The target is the ribonuclease P protein component from Thermodesulforhabdus norvegica.

Target sequence: MDKAISEKRQYRFRPYERLRRRSEFELVRKEGSRFKGKTFILNYMESGNSFHRLGIIVPGKYYRKAVQRNRIKRCVREWFRTHKHDLKTPGKDLVVVALPGRQDFSCKSVMKELSDLCRRAGLMNWEG

Starting minibinder sequence: DEEEEEKFEKYKRYVKYRLKYLRERVEGFPEPRRSILYKMLDSIEKKLDESRPKSKEEAEKFEQSIAKQLDKLMELIDEEEEQ

Here is the predicted structure of the unmutated complex.
Amino acid sequence: MDKAISEKRQYRFRPYERLRRRSEFELVRKEGSRFKGKTFILNYMESGNSFHRLGIIVPGKYYRKAVQRNRIKRCVREWFRTHKHDLKTPGKDLVVVALPGRQDFSCKSVMKELSDLCRRAGLMNWEG
Amino acid sequence: DEEEEEKFEKYKRYVKYRLKYLRERVEGFPEPRRSILYKMLDSIEKKLDESRPKSKEEAEKFEQSIAKQLDKLMELIDEEEEQ
């Protein structure tokens, strides 16, 4: 296996990196650290692993159309897939909750806000 | 101090909660794999129960040690479920 294939696998969003149980979502939101941005709330806890995990909540009461909810989730997953190695260790369980607000967004703006939230939380270094 | 102690207790509670669900996944595995994985789960839980770090640095080292063990455990569980 060459180096290019190994690097591509490192940027996948793996099943074990997903928060799967409602109770995990609830615990991270209840007891984790919380940082609020314009479009998202970031909650996090130490994962207990060396790798990071992600859970995403896009409330139907704020985002009525399924295509809209799925697009937001896709952007957040893409951010995680491409930026997870920039997060500080040990691993974090991240729960990203979409807030009501503007409906016209780009994945670029989503990813920028998520990175900014992580920097504010002390989870990412900034290139100062 | 009190903030660091509370943070560590939340960490332990969360990881123990995750261990509970990993036990549920392992329950249906065939022997001898189930027993081997149960021993690994028991070892991690015992370490969590007994841990009393006296500084932020001790807590971080403990968390890193647990992370290595939990990573290996989850890898083995995932491999078994793929069969």

All structures and outcomes here are computed predictions, and none has been measured.

## Step 1: Y21N

Y21N versus the starting design in predicted binding: advantage to the variant. On binder helix 1, the tyrosine only rests against target R21, whereas asparagine keeps that contact and adds a hydrogen bond. A small amide probably suits this polar loop residue better than a ring does. The variant becomes the baseline.

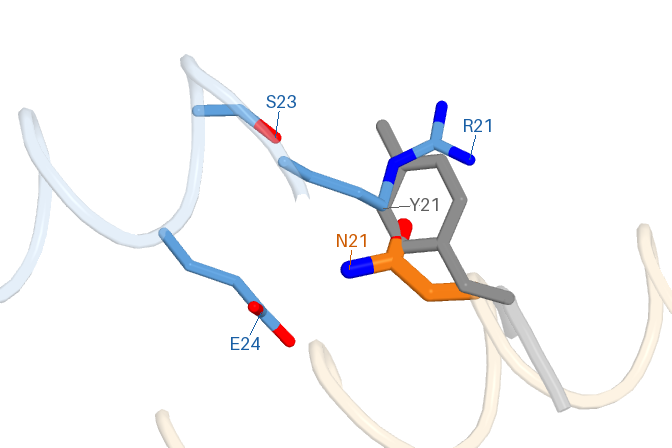
Y21N beside target R21, S23 and E24, with the old side chain gray, the new one orange and target residues blue. Dashes in these pictures mark polar contacts in a single prediction; the text follows the consensus of the predictions, so the two can differ.

## Step 2: D78E

Carrying D78E, the binder forms a predicted interaction that about matches the baseline's. On helix 3, aspartate only grazes target Y16, and the longer glutamate settles against it. The closer contact brings no evident benefit, so D78 stays.

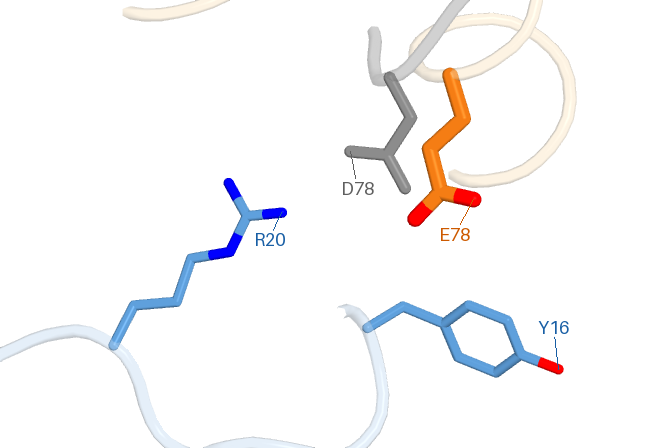
D78E near target Y16 and R20.

## Step 3: A67S

The A67S variant is modelled to engage the target less strongly than the baseline does. Both side chains sit on helix 3 against target loop residues N49 and S50, so the contacts do not explain the loss. One possibility is that the hydroxyl is partly buried without a partner. A67 stays.

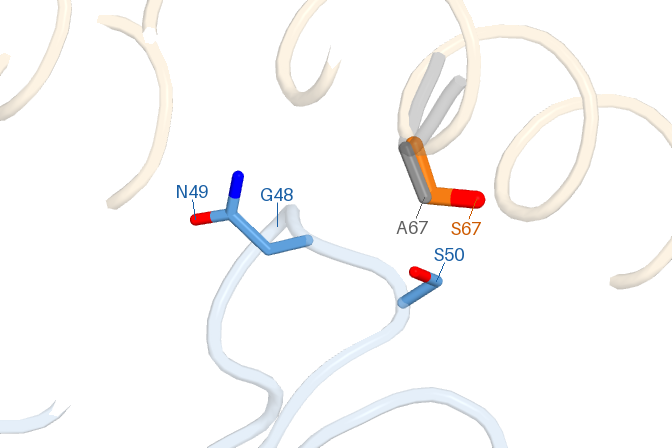
A67S with target G48, N49 and S50.

## Step 4: D71F

With D71F, the complex is expected to form far less readily. Binder D71, on helix 3, hydrogen bonds to target N49 and S50, including the S50 backbone, and lies against target F51. The variant cannot be placed reliably on the target, plausibly because a bulky ring supplies none of those bonds. The mutation is dropped.

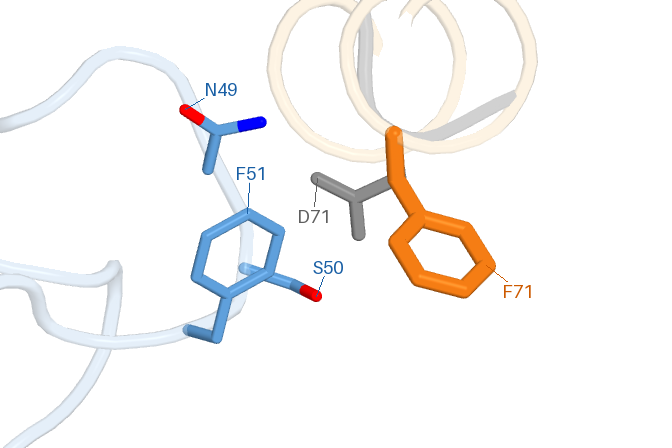
D71F laid onto the earlier design's pose, with target N49, S50 and F51.

## Step 5: A67L

Once A67L is introduced, the design becomes a far weaker predicted binder. Alanine fits against target N49 and S50, but leucine leaves the binding mode uncertain. Together with the serine result, this suggests a tight space that suits little beyond a methyl group. The baseline keeps alanine.

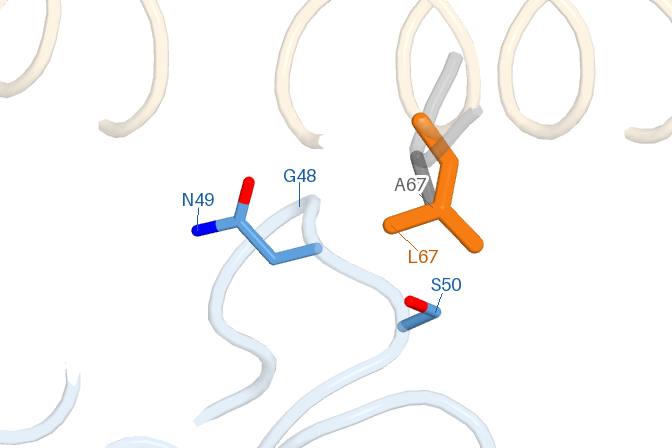
A67L with target G48, N49 and S50.

## Step 6: M74F

M74F versus the baseline in computed binding: advantage to the baseline. Methionine on helix 3 leans on target F51. Phenylalanine meets target N49 instead, while binder R18 gains contact with target S47. Losing the hydrophobic contact with F51 may outweigh these additions, and M74 is retained.

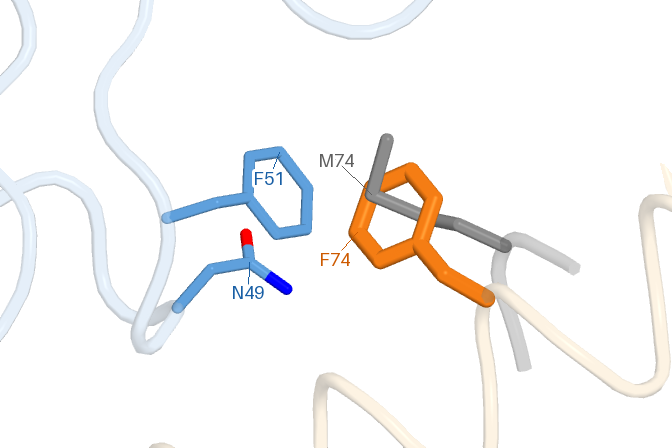
M74F near target N49 and F51.

## Step 7: D71E

Carrying D71E, the binder forms a far weaker modelled interaction than the baseline. The charge is preserved, yet no dependable arrangement of the complex emerges. An extra methylene probably moves the carboxylate out of position for the hydrogen bonds to target N49 and S50. D71 stays.

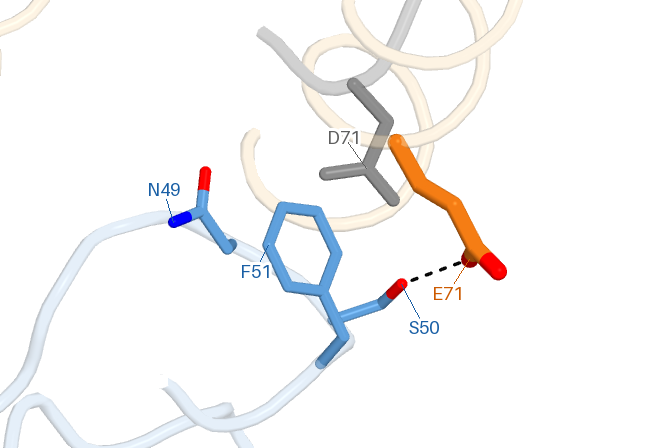
D71E with target N49, S50 and F51.

## Step 8: D71T

The D71T variant is predicted to engage the target far less strongly than the baseline does. Its placement is too uncertain to read new contacts. Threonine can form hydrogen bonds, but its short, branched, neutral side chain presumably cannot reproduce those of aspartate with the target loop. The mutation is set aside.

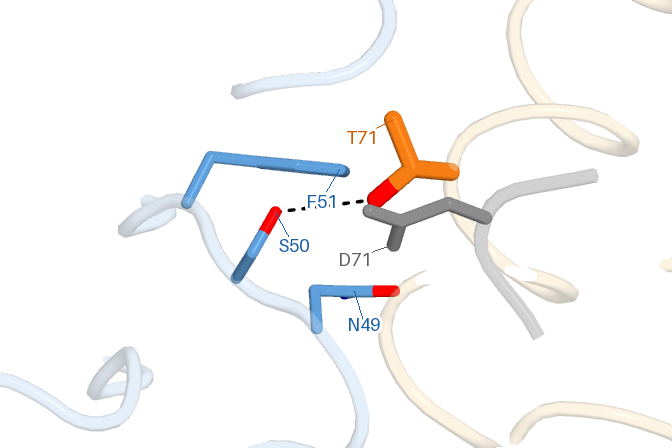
D71T beside target N49, S50 and F51.

## Step 9: D71Q

With D71Q, the computed complex forms far less readily. Glutamine has glutamate's length without its charge, and it too yields no trustworthy binding mode. Since aromatic, longer acidic and neutral polar replacements all fare badly, the target loop seems to need aspartate's particular combination of reach and chemistry. D71 remains.

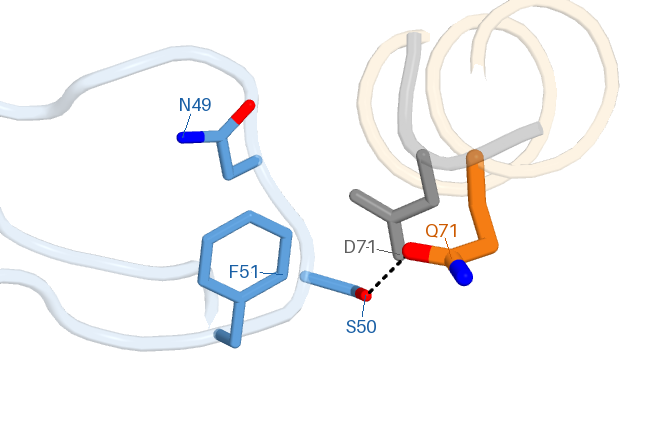
D71Q near target N49, S50 and F51.

## Step 10: E80A

Once E80A is introduced, predicted binding is neither appreciably tighter nor weaker. Neither residue at this helix 3 position makes lasting contact with the target, which likely explains the indifference. The baseline is unchanged.

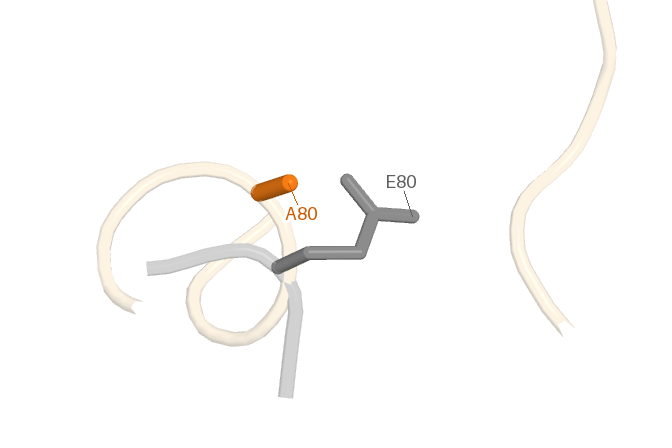
E80A, with no target residue close enough to be drawn.

## Step 11: Y17L

Y17L versus the baseline in predicted binding: a large advantage to the variant. On helix 1, leucine keeps tyrosine's contacts with target S23, E24 and L27 but gives up the hydrogen bond to S23. Binder N21 now hydrogen bonds to target S23 and gains a backbone hydrogen bond with target R21. Binder Y14 also reaches target E24, while binder A67 loses contact with target S50.

The smaller aliphatic side chain may let helix 1 seat more closely against the target helix, improving its neighbours' contacts. Y17L joins Y21N in the baseline.

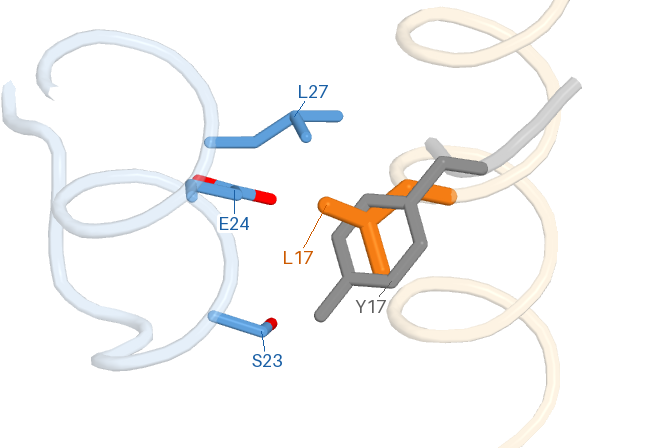
Y17L with target S23, E24 and L27.

## Step 12: Y14I

Carrying Y14I, the binder is expected to interact far more weakly than the baseline. Y14, on helix 1, nestles among target E24, L27, V28, M45 and D93, and hydrogen bonds to D93. With isoleucine, the binder has no well-defined position on the target. Hydrophobicity without the ring and hydroxyl appears insufficient, so Y14 stays.

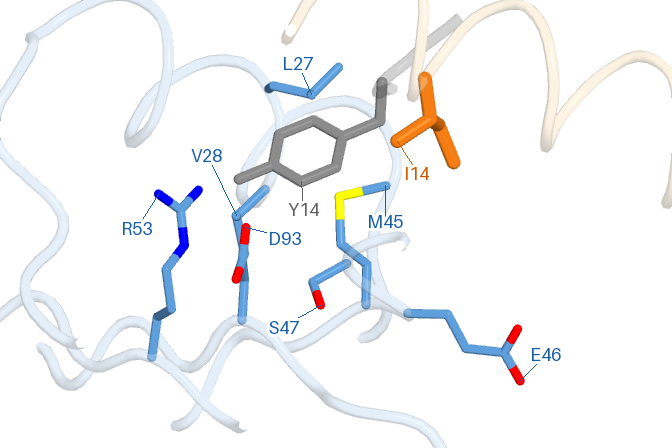
Y14I among target L27, V28, M45, E46, S47, R53 and D93.

## Step 13: R13K

The R13K variant is modelled to engage the target about as strongly as the baseline does. Lysine preserves the salt bridge from helix 1 to target E31 and adds contact with target L27. Either positive side chain seems to serve, and the baseline keeps R13.

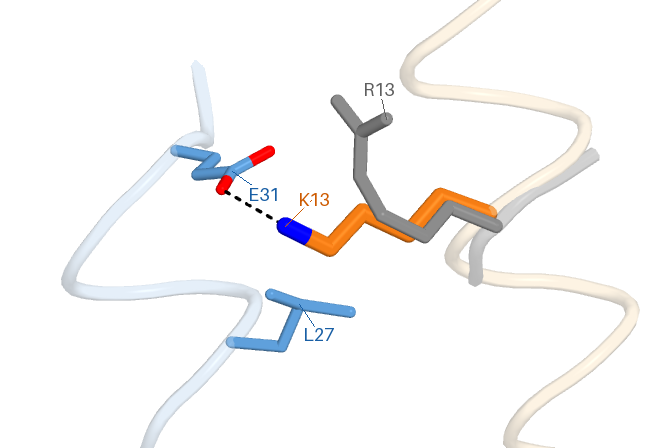
R13K near target L27 and E31.

## Step 14: Y14R

With Y14R, the complex is predicted to form far less readily. Arginine could in principle pair with target D93, but no reliable placement results. It probably replaces tyrosine poorly because it lacks the ring and brings charge to the hydrophobic patch of target L27, V28 and M45. The mutation is dropped.

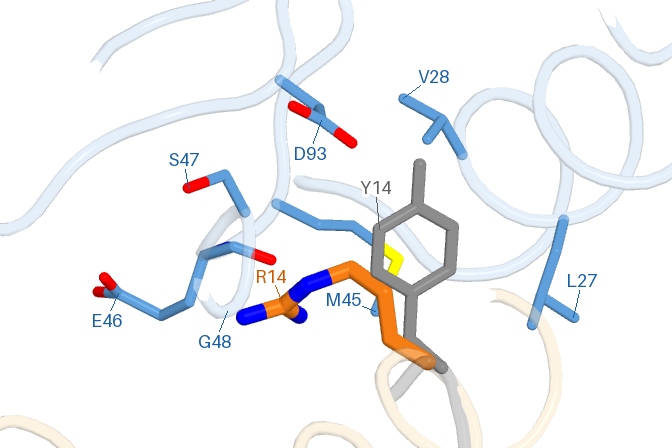
Y14R laid onto the earlier design's pose, with target residues including L27, V28, M45 and D93.

## Step 15: E63K

Once E63K is introduced, the design becomes a tighter predicted binder. Glutamate on helix 3 puts a negative charge near target E46, whereas lysine lies against E46 and forms a salt bridge. Turning repulsion into attraction is the likely source of the gain. It comes even though binder E60 now sits near target E46 and binder N21 loses a hydrogen bond to target R21, keeping the backbone one. E63K enters the baseline.

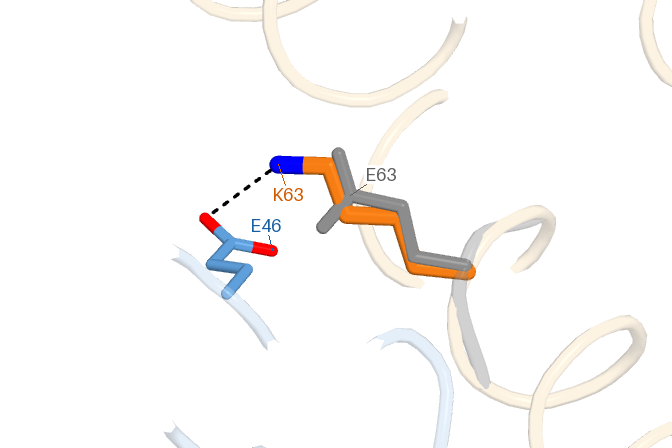
E63K beside target E46.

## Step 16: M74V

M74V versus the baseline in computed binding: roughly a tie. Where methionine rests on target F51, valine only brushes target Y16, N49 and F51, and binder N21 loses its backbone hydrogen bond with target R21. Close contact with F51 therefore seems dispensable, and the earlier phenylalanine penalty may owe more to bulk or shape. M74 stays.

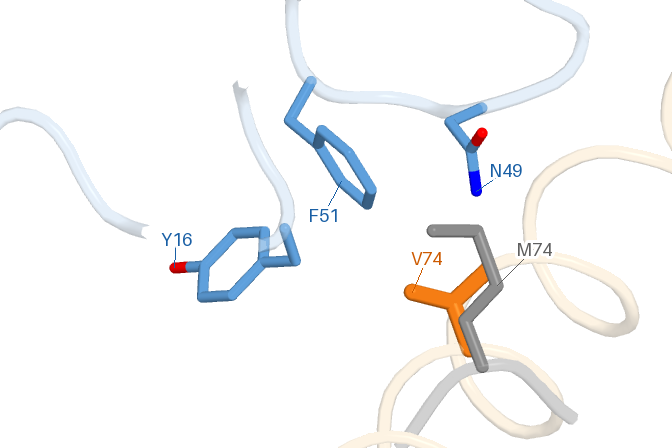
M74V with target Y16, N49 and F51.

## Step 17: K10F

Carrying K10F, the binder forms a weaker predicted interaction than the baseline. Lysine on helix 1 only skims target E31 and M45, while phenylalanine presses against both. The loss may come from removing a positive charge near E31, or from the backbone hydrogen bond between binder N21 and target R21 disappearing, although M74V tolerates the latter. K10 stays.

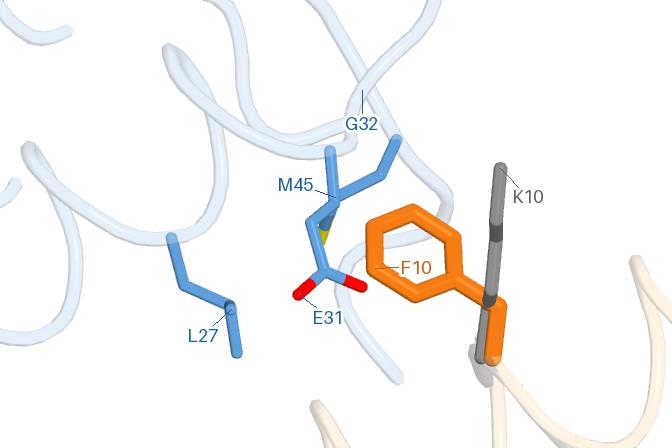
K10F near target L27, E31, G32 and M45.

## The final design

The best design carries Y21N, Y17L and E63K. It is predicted to bind far better than the starting design, with a confidently modelled interface.

Final sequence: DEEEEEKFEKYKRYVKLRLKNLRERVEGFPEPRRSILYKMLDSIEKKLDESRPKSKEEAEKFKQSIAKQLDKLMELIDEEEEQ

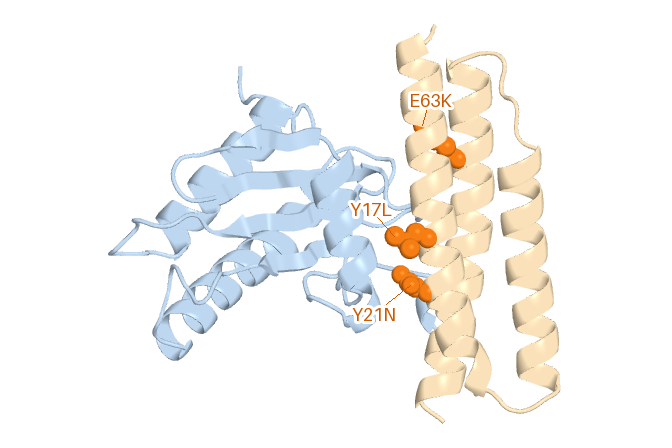
The final complex, with the target pale blue, the binder pale orange and side chains that differ from the start as orange spheres.

## What this target wants

The predictions favor a binder anchored by Y14 and D71. Tyrosine covers target L27, V28 and M45 while hydrogen bonding to target D93, and aspartate hydrogen bonds to the target loop at N49 and S50. Every replacement tried at either anchor is heavily penalized, even D71E.

Around them, the predictions favor leucine at binder position 17 against the target helix, asparagine at 21 near target R21 and S23, and alanine at 67 against the loop. Positive side chains suit the target's acids: lysine at 63 for E46, and arginine or lysine at 13 for E31. Position 74 accepts methionine or valine, and the mutations tried at 78 and 80 make little difference. Other modelled contacts remain untested by mutation, including binder R18 with target S47 and N49, binder E24 with target R21, and binder L70 with target G48 and N49.

The predictions disfavor a larger or polar residue at binder position 67, glutamate at 63, and phenylalanine at 10 or 74. They reward an aromatic ring at 14, but prefer the smaller side chains tried at 17 and 21.